# Nanobody variants against a ChsH2 OB-fold protein

The target is a ChsH2 C-terminal OB-fold domain-containing protein from Pseudomonadota.

Target sequence: MIEKPDYPQPFEDEDNAAFLAGWREGKLLLQRSREGGPAFFYPRPICPYTGSTDLIWTEASGRGEIVSFSLITRPNHPSFNEEVPIILAEIALEEGASLLGRVITADPAAVKSKAKVETLPLPEAARYPLPTFRIA

Starting nanobody: QLQLVESGGGLVQPGGSLRLSCEASGFTFSDYNMYWYRQAPGKQRELVAFISRLGYTHYADSVKGRFTISRDNAKNTVYLQMNSLRPEDTAIYYCAKDPDKRGSDELYWGKGTPVTVSS

This is the structural model for those sequences.
């Protein structure tokens, strides 16, 4: 059995609980207004497109592209020390929302602006506490 | 210089159709989500339609099935096809672009094109 690293766990609160629970099931959840509107990320009480407070969670496809990225060689937490360099990227999802996500790849040269990415499937996704991507 | 130039507005009878265009310049058009908003007199500006940089679309419930947003990245243009127009669709229609900087919530707005639906 491969043990998970002791990654820092995200602080769970009322605003992000559904998002975190969804990722534990291999789902990338975004919010949108029940009345309609584009999906958005970074949990918040008001939809930025409609001004509505009646929000629902919706499952994203998990597909997107890299906007920008950084290679982290000196991470602030020891759980990452044997996995450097850590690739952290801004991901533009096909639904229009953006998020910051880790990219897992054996080929660092594939990591570039506009590279297509997708969320890791289960069971690989279960290793990571937050949505994590691979080159598609 | 960054510009959004809307066109295609005008006066139309109820049940009619209009096609709005928004020609963009001064930025890499294919990198940005694009929007149509509208504002009727005395009302707040409201989202009408959205298209992501990757082509995903979303519509206000009030226009679903009647309006279609599309984009042509080769022409740096976003469109709004408006069918089965109703008097309550009367408004100034604005094209908008995502901000350049992630974390900003200030859209870049065009000047708007007026649409009047009236007998």
């Amino acid at each position: 059995m491969i043990e998970k690293p002791d990654y820092p766990q995200p602080f769970e609160d009322e605003d992000n609980a559904a998002f975190l629970a969804g990722w534990r099931e291999g789902k990338l959840l975004l919010q949108r207004s029940r009345e309609g509107g584009p999906a958005f990320f970074y949990p918040r009480p008001i939809c930025p497109y409609t001004g509505s407070t009646d929000l629902i969670w919706t499952e994203a496809s998990g597909r997107g592209e890299i906007v920008s990225f950084s290679l982290i060689t000196r991470p602030n937490h020891p759980s990452f020390n044997e996995e450097v360099p850590i690739i952290l990227a801004e991901i533009a999802l096909e639904e229009g929302a953006s998020l910051l996500g880790r990219v897992i790849t054996a080929d660092p040269a594939a990591v570039k602006s506009k590279a297509k990415v997708e969320t890791l499937p289960l069971p690989e996704a279960a290793r990571y506490p937050l949505p994590t991507f691979r080159i598609a | 210089q960054l510009q959004l130039v809307e066109s295609g507005g005008g006066l139309v009878q109820p049940g009619g159709s209009l096609r709005l265009s928004c020609e963009a310049s001064g930025f890499t058009f294919s990198d940005y989500n694009m929007y149509w908003y509208r504002q009727a007199p005395g009302k707040q500006r409201e989202l009408v339609a959205f298209i992501s940089r990757l082509g995903y679309t979303h519509y206000a419930d009030s226009v679903k099935g009647r309006f279609t947003i599309s984009r042509d990245n080769a022409k740096n243009t976003v469109y709004l096809q408006m069918n089965s127009l109703r008097p309550e669709d009367t408004a100034i229609y604005y094209c908008a672009k995502d901000p350049d900087k992630r974390g900003s919530d200030e859209l870049y707005w065009g000047k708007g094109t007026p649409v009047t639906v009236s007998s």

All structures and binding effects described here come from computation rather than experiment.

## Mutant 1

Problem: With the starting nanobody as the template, what does p.Arg102Ile in CDR3 do?

Solution: Predicted binding stays about the same, and the template is kept. Binder Arg102 forms a salt bridge with target Glu90, whereas isoleucine rests against Glu90, Ser98 and Leu99. The added packing may offset the lost charge pair.

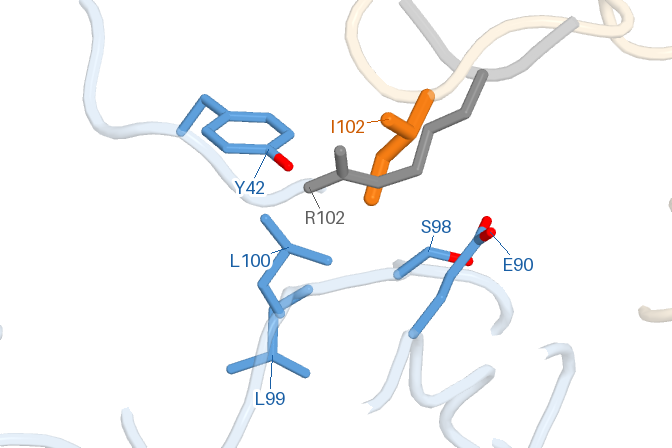
The p.Arg102Ile change, with the old side chain gray, the new one orange, and target Tyr42, Glu90 and Ser98 to Leu100 blue. These views use one predicted model apiece and draw its polar contacts as dashes; only those that persist from model to model count as bonds in the text.

## Mutant 2

Problem: How does p.Asp31Gln/p.Phe50Leu, in CDR1 and CDR2, fare?

Solution: It is predicted to bind far more weakly and is dropped. In the template, Asp31 pairs with target Lys114, and Phe50 covers target Pro38 and Gly96. The mutant cannot be placed reliably, so either change could be responsible.

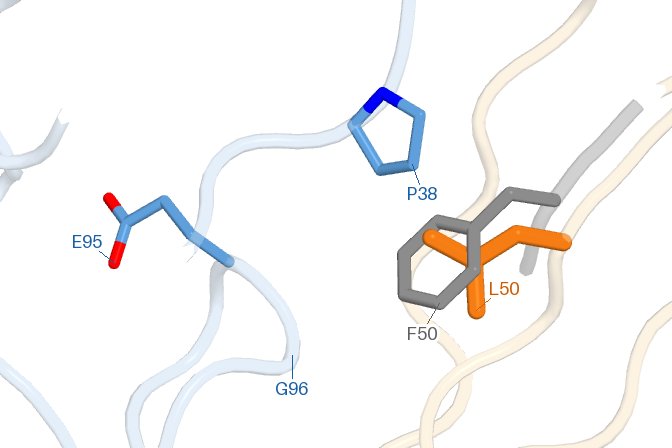
The p.Phe50Leu change beside target Pro38, Glu95 and Gly96.

## Mutant 3

Problem: What follows from p.Asp31Ser/p.His58Asp/p.Asp105Glu, one change in each CDR?

Solution: Predicted binding is essentially unchanged, so the template stays. Binder Ser31 gives up the salt bridge to target Lys114, while Asp58 and Glu105 gain bridges to target Arg32 and Arg44, respectively. Gains and losses may cancel.

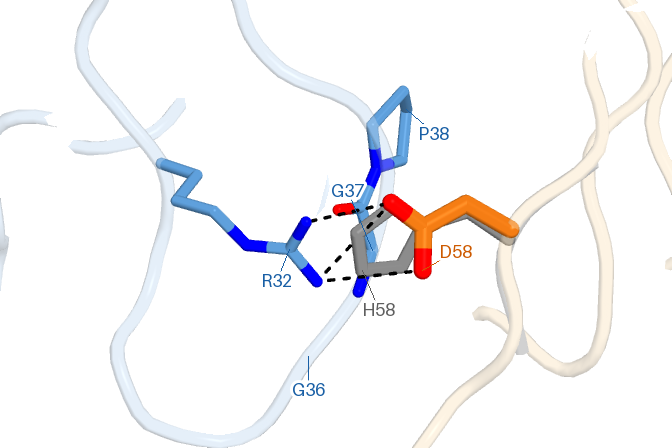
The p.His58Asp change near target Arg32, Gly37 and Pro38.

## Mutant 4

Problem: What does p.His58Glu in CDR2 do alone?

Solution: It is predicted to strengthen binding, and this mutant becomes the template. Binder position 58 exchanges a hydrogen bond to the target's Gly37 backbone for a salt bridge with Arg32, while still lying against Gly37 and Pro38. A carboxylate probably complements that arginine better than a mostly neutral histidine does.

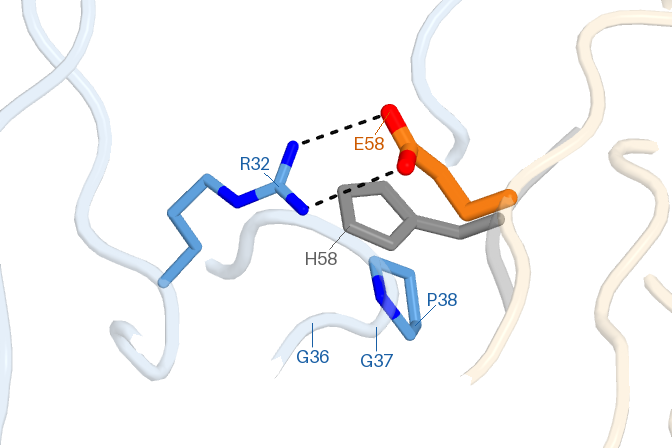
The p.His58Glu change near target Arg32, Gly37 and Pro38.

## Mutant 5

Problem: What happens with p.Glu58Asn/p.Arg102Ile/p.Leu107Lys, in CDR2 and CDR3?

Solution: The set is predicted to impair binding and is discarded. Binder Asn58 and Ile102 lose the salt bridges to target Arg32 and Glu90, and here isoleucine finds no lasting contact in return. Binder Lys107 only grazes target Pro48 and Tyr49, probably too little to compensate.

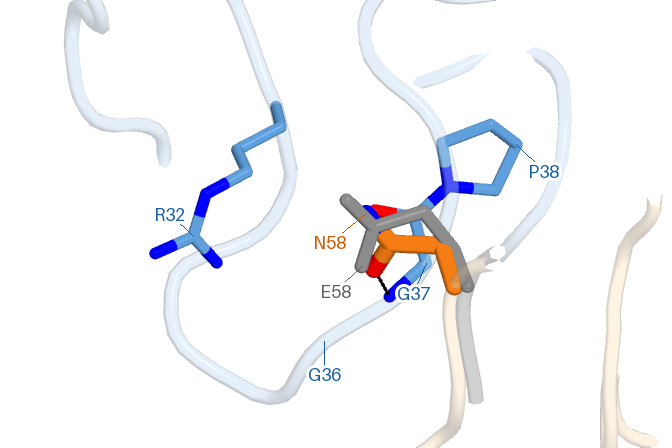
The p.Glu58Asn change with target Arg32, Gly37 and Pro38.

## Mutant 6

Problem: How does the template respond to p.Ser52Asn/p.Tyr56Arg/p.Arg102Thr, in CDR2 and CDR3?

Solution: The mutant is predicted to bind far worse and is set aside. Template Ser52 hydrogen-bonds to the target's Glu94 backbone, Tyr56 lies on target Glu94 and Glu95, and Arg102 pairs with target Glu90. Arginine at 56 might seem suited to those glutamates, but no dependable complex emerges, leaving the cause unresolved.

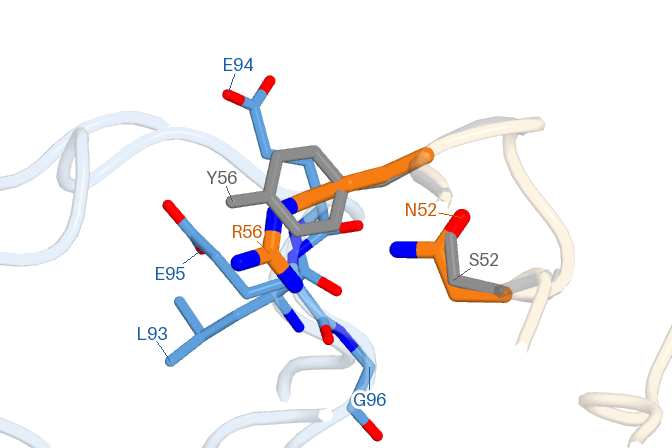
The p.Ser52Asn/p.Tyr56Arg changes, laid onto the template's pose, beside target Leu93 to Gly96.

## Mutant 7

Problem: What comes of p.Tyr56Gly/p.Asp100Gly/p.Lys101Arg, in CDR2 and CDR3?

Solution: It is predicted to weaken binding, so the template stands. Binder Gly56 lacks the ring that covered target Glu94 and Glu95, a loss that may outweigh the new salt bridge from binder Arg101 to target Glu90. Binder position 100 makes no stable contact either way.

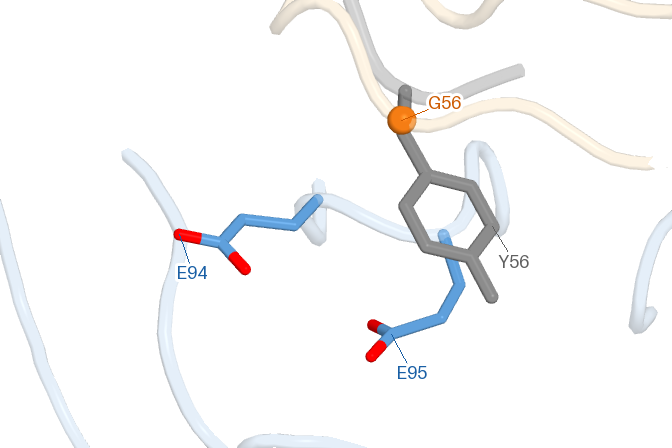
The p.Tyr56Gly change beside target Glu94 and Glu95.

## Mutant 8

Problem: What does p.Lys101Arg in CDR3 do by itself?

Solution: The mutant is predicted to bind about equally well and is not adopted. The positive charge is conserved, and neither side chain steadily engages the target here.

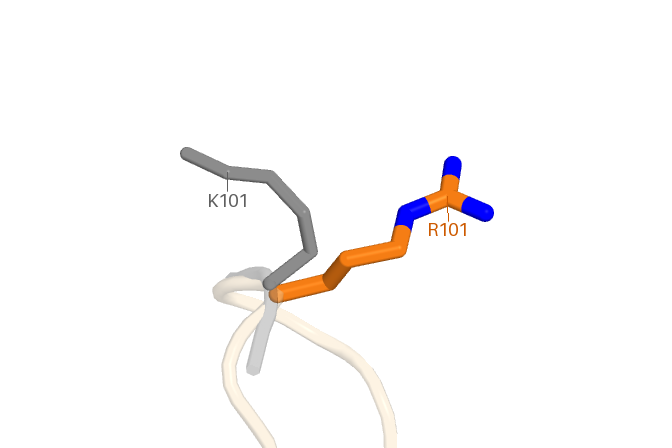
The p.Lys101Arg change, with no target residue near enough to draw.

## Mutant 9

Problem: How does the CDR3 pair p.Asp100Gly/p.Arg102Ile fare?

Solution: This mutant is predicted to bind more tightly and becomes the template. Binder Ile102 trades the salt bridge for packing against target Tyr42, Glu90, Ser98, Leu99 and Leu100, while binder Asp105 settles against target Pro48. Binder Gly100 makes no stable contact, but its flexibility may help isoleucine reach this partly hydrophobic patch. That would fit the neutral result of p.Arg102Ile alone, although that came from a different template.

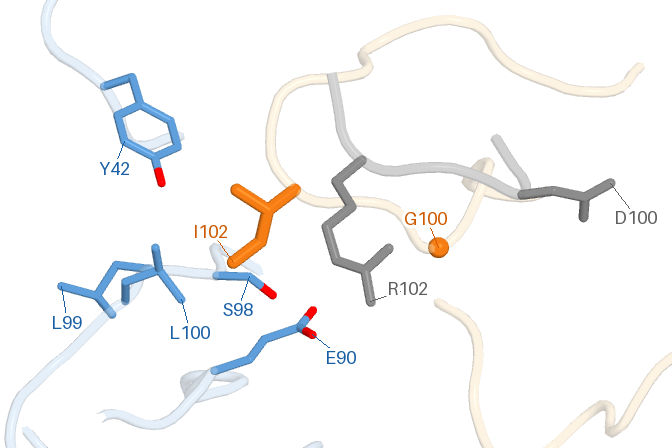
The p.Asp100Gly/p.Arg102Ile changes with target Tyr42, Glu90 and Ser98 to Leu100.

## Mutant 10

Problem: What is the effect of p.Tyr35Trp/p.Ile102Trp, in CDR1 and CDR3?

Solution: The pair is predicted to weaken binding and is not kept. Binder Trp35 still meets target Tyr49 and adds Pro38. Binder Trp102 retains most of isoleucine's partners but loses target Tyr42. The bulky rings may fit less comfortably, though neither is tested alone.

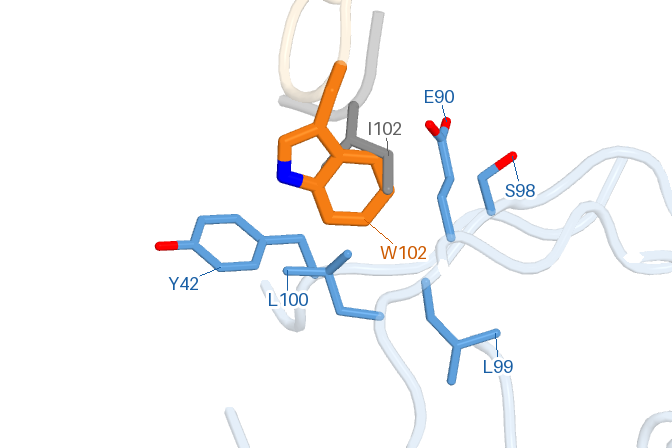
The p.Ile102Trp change with target Tyr42, Glu90 and Ser98 to Leu100.

## Mutant 11

Problem: What about p.Ile102Phe/p.Asp105Gly, both in CDR3?

Solution: These changes are predicted to impair binding severely and are dropped. Binder Phe102 touches the same target residues as isoleucine. Binder Gly105 loses aspartate's salt bridge to target Arg44 and its contact with Pro48, and framework Asp61 no longer leans on target Glu35. These losses may contribute, but the two changes cannot be separated.

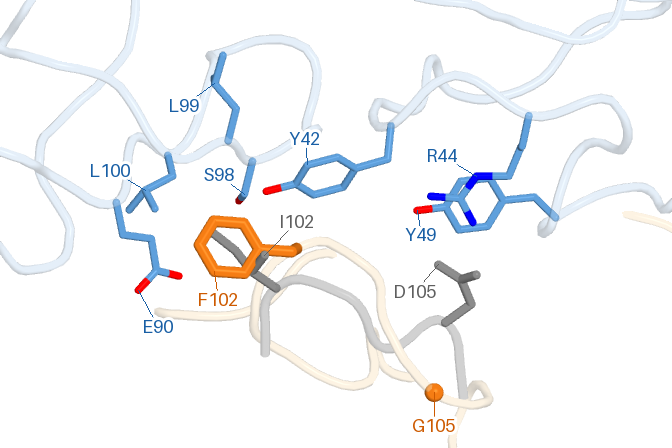
The p.Ile102Phe/p.Asp105Gly changes with target residues including Tyr42, Arg44, Tyr49 and Glu90.

## Mutant 12

Problem: How does p.Thr57Ile/p.Lys101Arg/p.Asp105Gly, in CDR2 and CDR3, compare with the template?

Solution: It is predicted to bind far more weakly, and the template remains. Binder Gly105 again forfeits target Arg44 and Pro48, Arg101 merely brushes target Glu90, and binder position 57 has no steady partner before or after. The lost bridge may matter in this particular loop sequence.

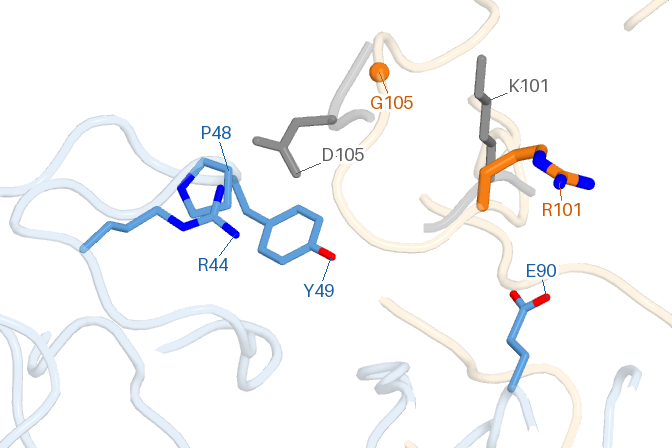
The p.Lys101Arg/p.Asp105Gly changes with target Arg44, Pro48, Tyr49 and Glu90.

## Mutant 13

Problem: What does p.Glu58Asp in CDR2 do?

Solution: Predicted binding holds level, and Glu58 stays. The shorter acid still pairs with target Arg32 and contacts Gly37 and Pro38, suggesting that charge matters more than length here.

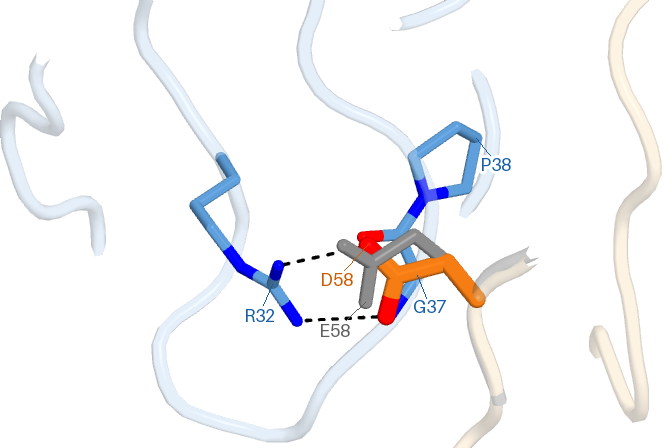
The p.Glu58Asp change near target Arg32, Gly37 and Pro38.

## Mutant 14

Problem: What results from p.Phe50His/p.Asp98Trp/p.Ile102Arg, in CDR2 and CDR3?

Solution: The mutant is predicted to bind much worse and is discarded. Two hydrophobic binder contacts, Phe50 and Ile102, turn polar, and a large ring replaces binder Asp98, which only skimmed target Tyr49. Disrupted packing is plausible, but the modelled complex is too uncertain to show it.

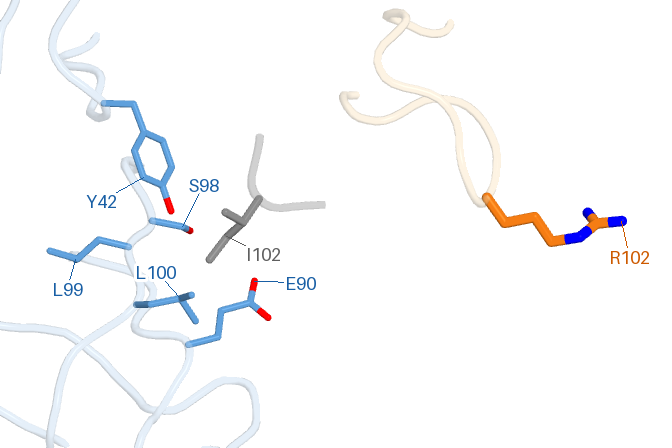
The p.Ile102Arg change, laid onto the template's pose, with target Tyr42, Glu90 and Ser98 to Leu100.

## Mutant 15

Problem: How does p.Ile102Gly/p.Asp105Glu in CDR3 affect binding?

Solution: It is predicted to weaken binding greatly and is not carried forward. Binder Gly102 has no side chain to cover the patch around target Leu99, and Glu105, despite its charge, holds neither target Arg44 nor Pro48. Losing both footholds may loosen the loop.

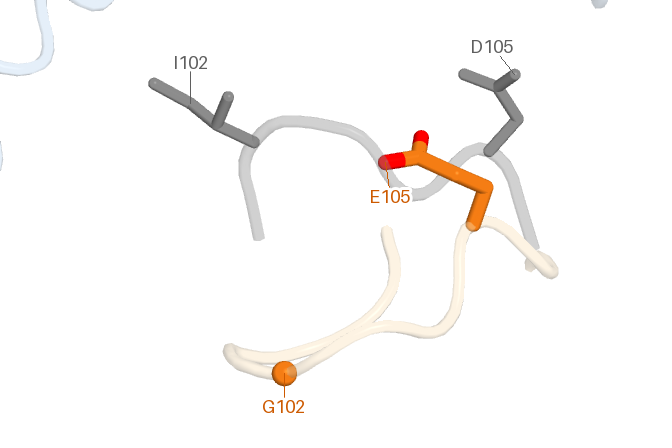
The p.Ile102Gly/p.Asp105Glu changes, with the template laid onto the new pose and no target residue near enough to draw.

## Mutant 16

Problem: What happens with p.Thr57Ile/p.Pro99Lys/p.Asp105Gly, in CDR2 and CDR3?

Solution: The set is predicted to improve binding, giving a new template. Binder positions 57 and 99 have no steady contacts before or after. Gly105 loses the bridge to target Arg44, and Ile102 sheds some packing. Meanwhile, binder Tyr35 gains a hydrogen bond to target Tyr49, and binder Leu47 and Phe50 reach target Gly37 and Glu95.

These contacts do not clearly explain the gain. Mutant 12 differs only in having Pro99 and Arg101, so removing the rigid proline may let CDR3 settle differently.

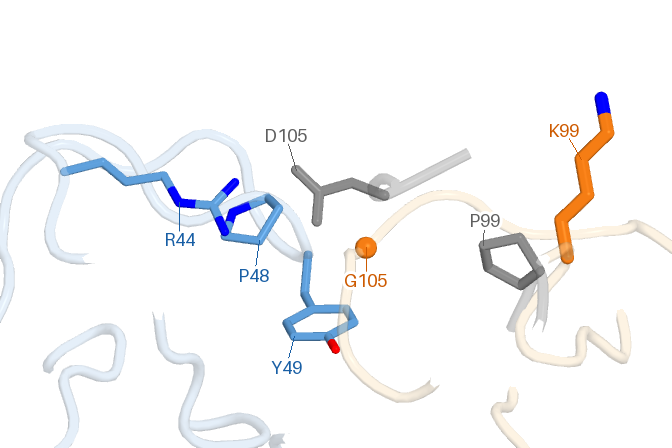
The p.Pro99Lys/p.Asp105Gly changes with target Arg44, Pro48 and Tyr49.

## Mutant 17

Problem: What follows from p.Arg53Tyr/p.Lys101Arg/p.Gly105Asp, in CDR2 and CDR3?

Solution: Predicted binding is much the same, so the template stays. Binder Tyr53 replaces a salt bridge to target Glu65 with packing and a hydrogen bond to the Ala92 backbone. Binder Arg101 and Asp105 pair with target Glu90 and Arg44, but binder Tyr35 loses its hydrogen bond. The exchanges appear to balance.

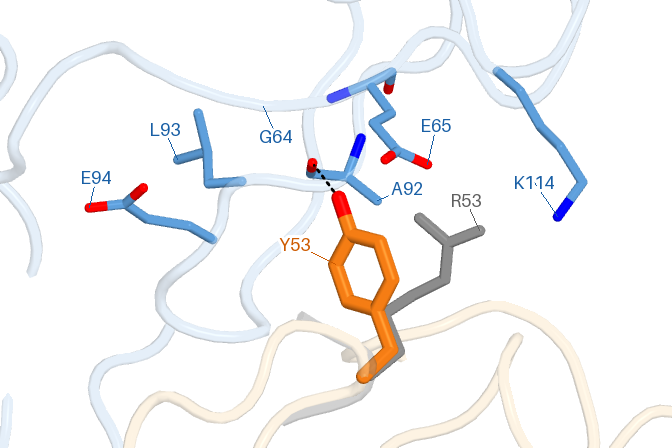
The p.Arg53Tyr change with target residues including Glu65, Ala92 and Lys114.

## Mutant 18

Problem: What does p.Tyr35Lys in CDR1 do?

Solution: It is predicted to impair binding sharply and is dropped. Lysine still touches target Tyr49 but loses the hydrogen bond, and a backbone hydrogen bond between binder Ile102 and target Ser98 also disappears. A flexible, charged chain probably substitutes poorly for tyrosine's ring and hydroxyl.

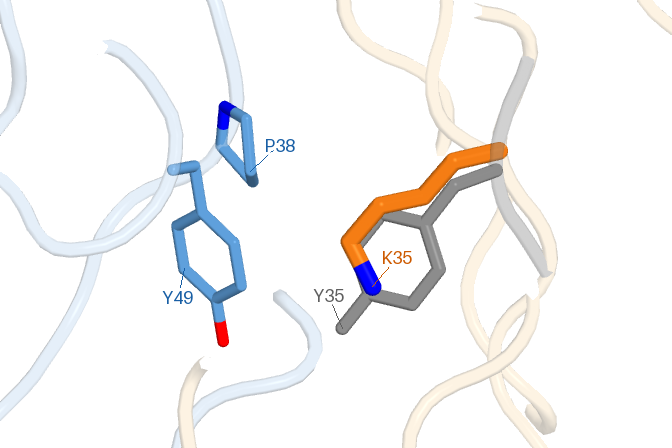
The p.Tyr35Lys change beside target Pro38 and Tyr49.

## The final design and the target's preferences

Mutant 16 is the best design and is predicted to bind far more tightly than the starting nanobody. It carries p.Thr57Ile/p.His58Glu/p.Pro99Lys/p.Asp100Gly/p.Arg102Ile/p.Asp105Gly.

Final sequence: QLQLVESGGGLVQPGGSLRLSCEASGFTFSDYNMYWYRQAPGKQRELVAFISRLGYIEYADSVKGRFTISRDNAKNTVYLQMNSLRPEDTAIYYCAKDKGKIGSGELYWGKGTPVTVSS

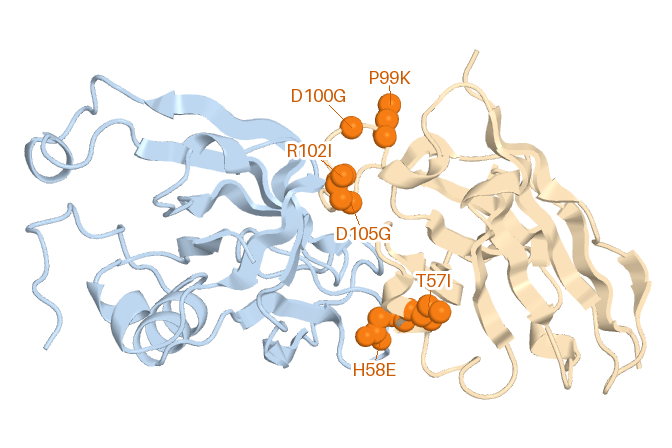
The final complex, with the target pale blue, the binder pale orange and side chains that differ from the start as orange spheres.

The predictions favor an acid at binder position 58, facing target Arg32, and tyrosine at 35, against target Tyr49. Single changes support both.

Evidence from combined changes favors keeping the binder's aromatic Phe50 and Tyr56 over target Pro38, Glu94 and Glu95. The best design also retains salt bridges from binder Asp31 and Arg53 to target Lys114 and Glu65, though neither appears indispensable, and hydrogen bonds from binder Asn33 and Ser52 to the target backbone.

In CDR3, the predictions favor a medium-sized hydrophobic Ile102 together with Gly100, and Gly105 only in the combination containing Lys99. They argue against lysine at 35 and, less directly, against removing the CDR2 rings at 50 and 56 or placing glycine or a large aromatic at 102. Extra salt bridges do not reliably strengthen predicted binding when other contacts are given up for them.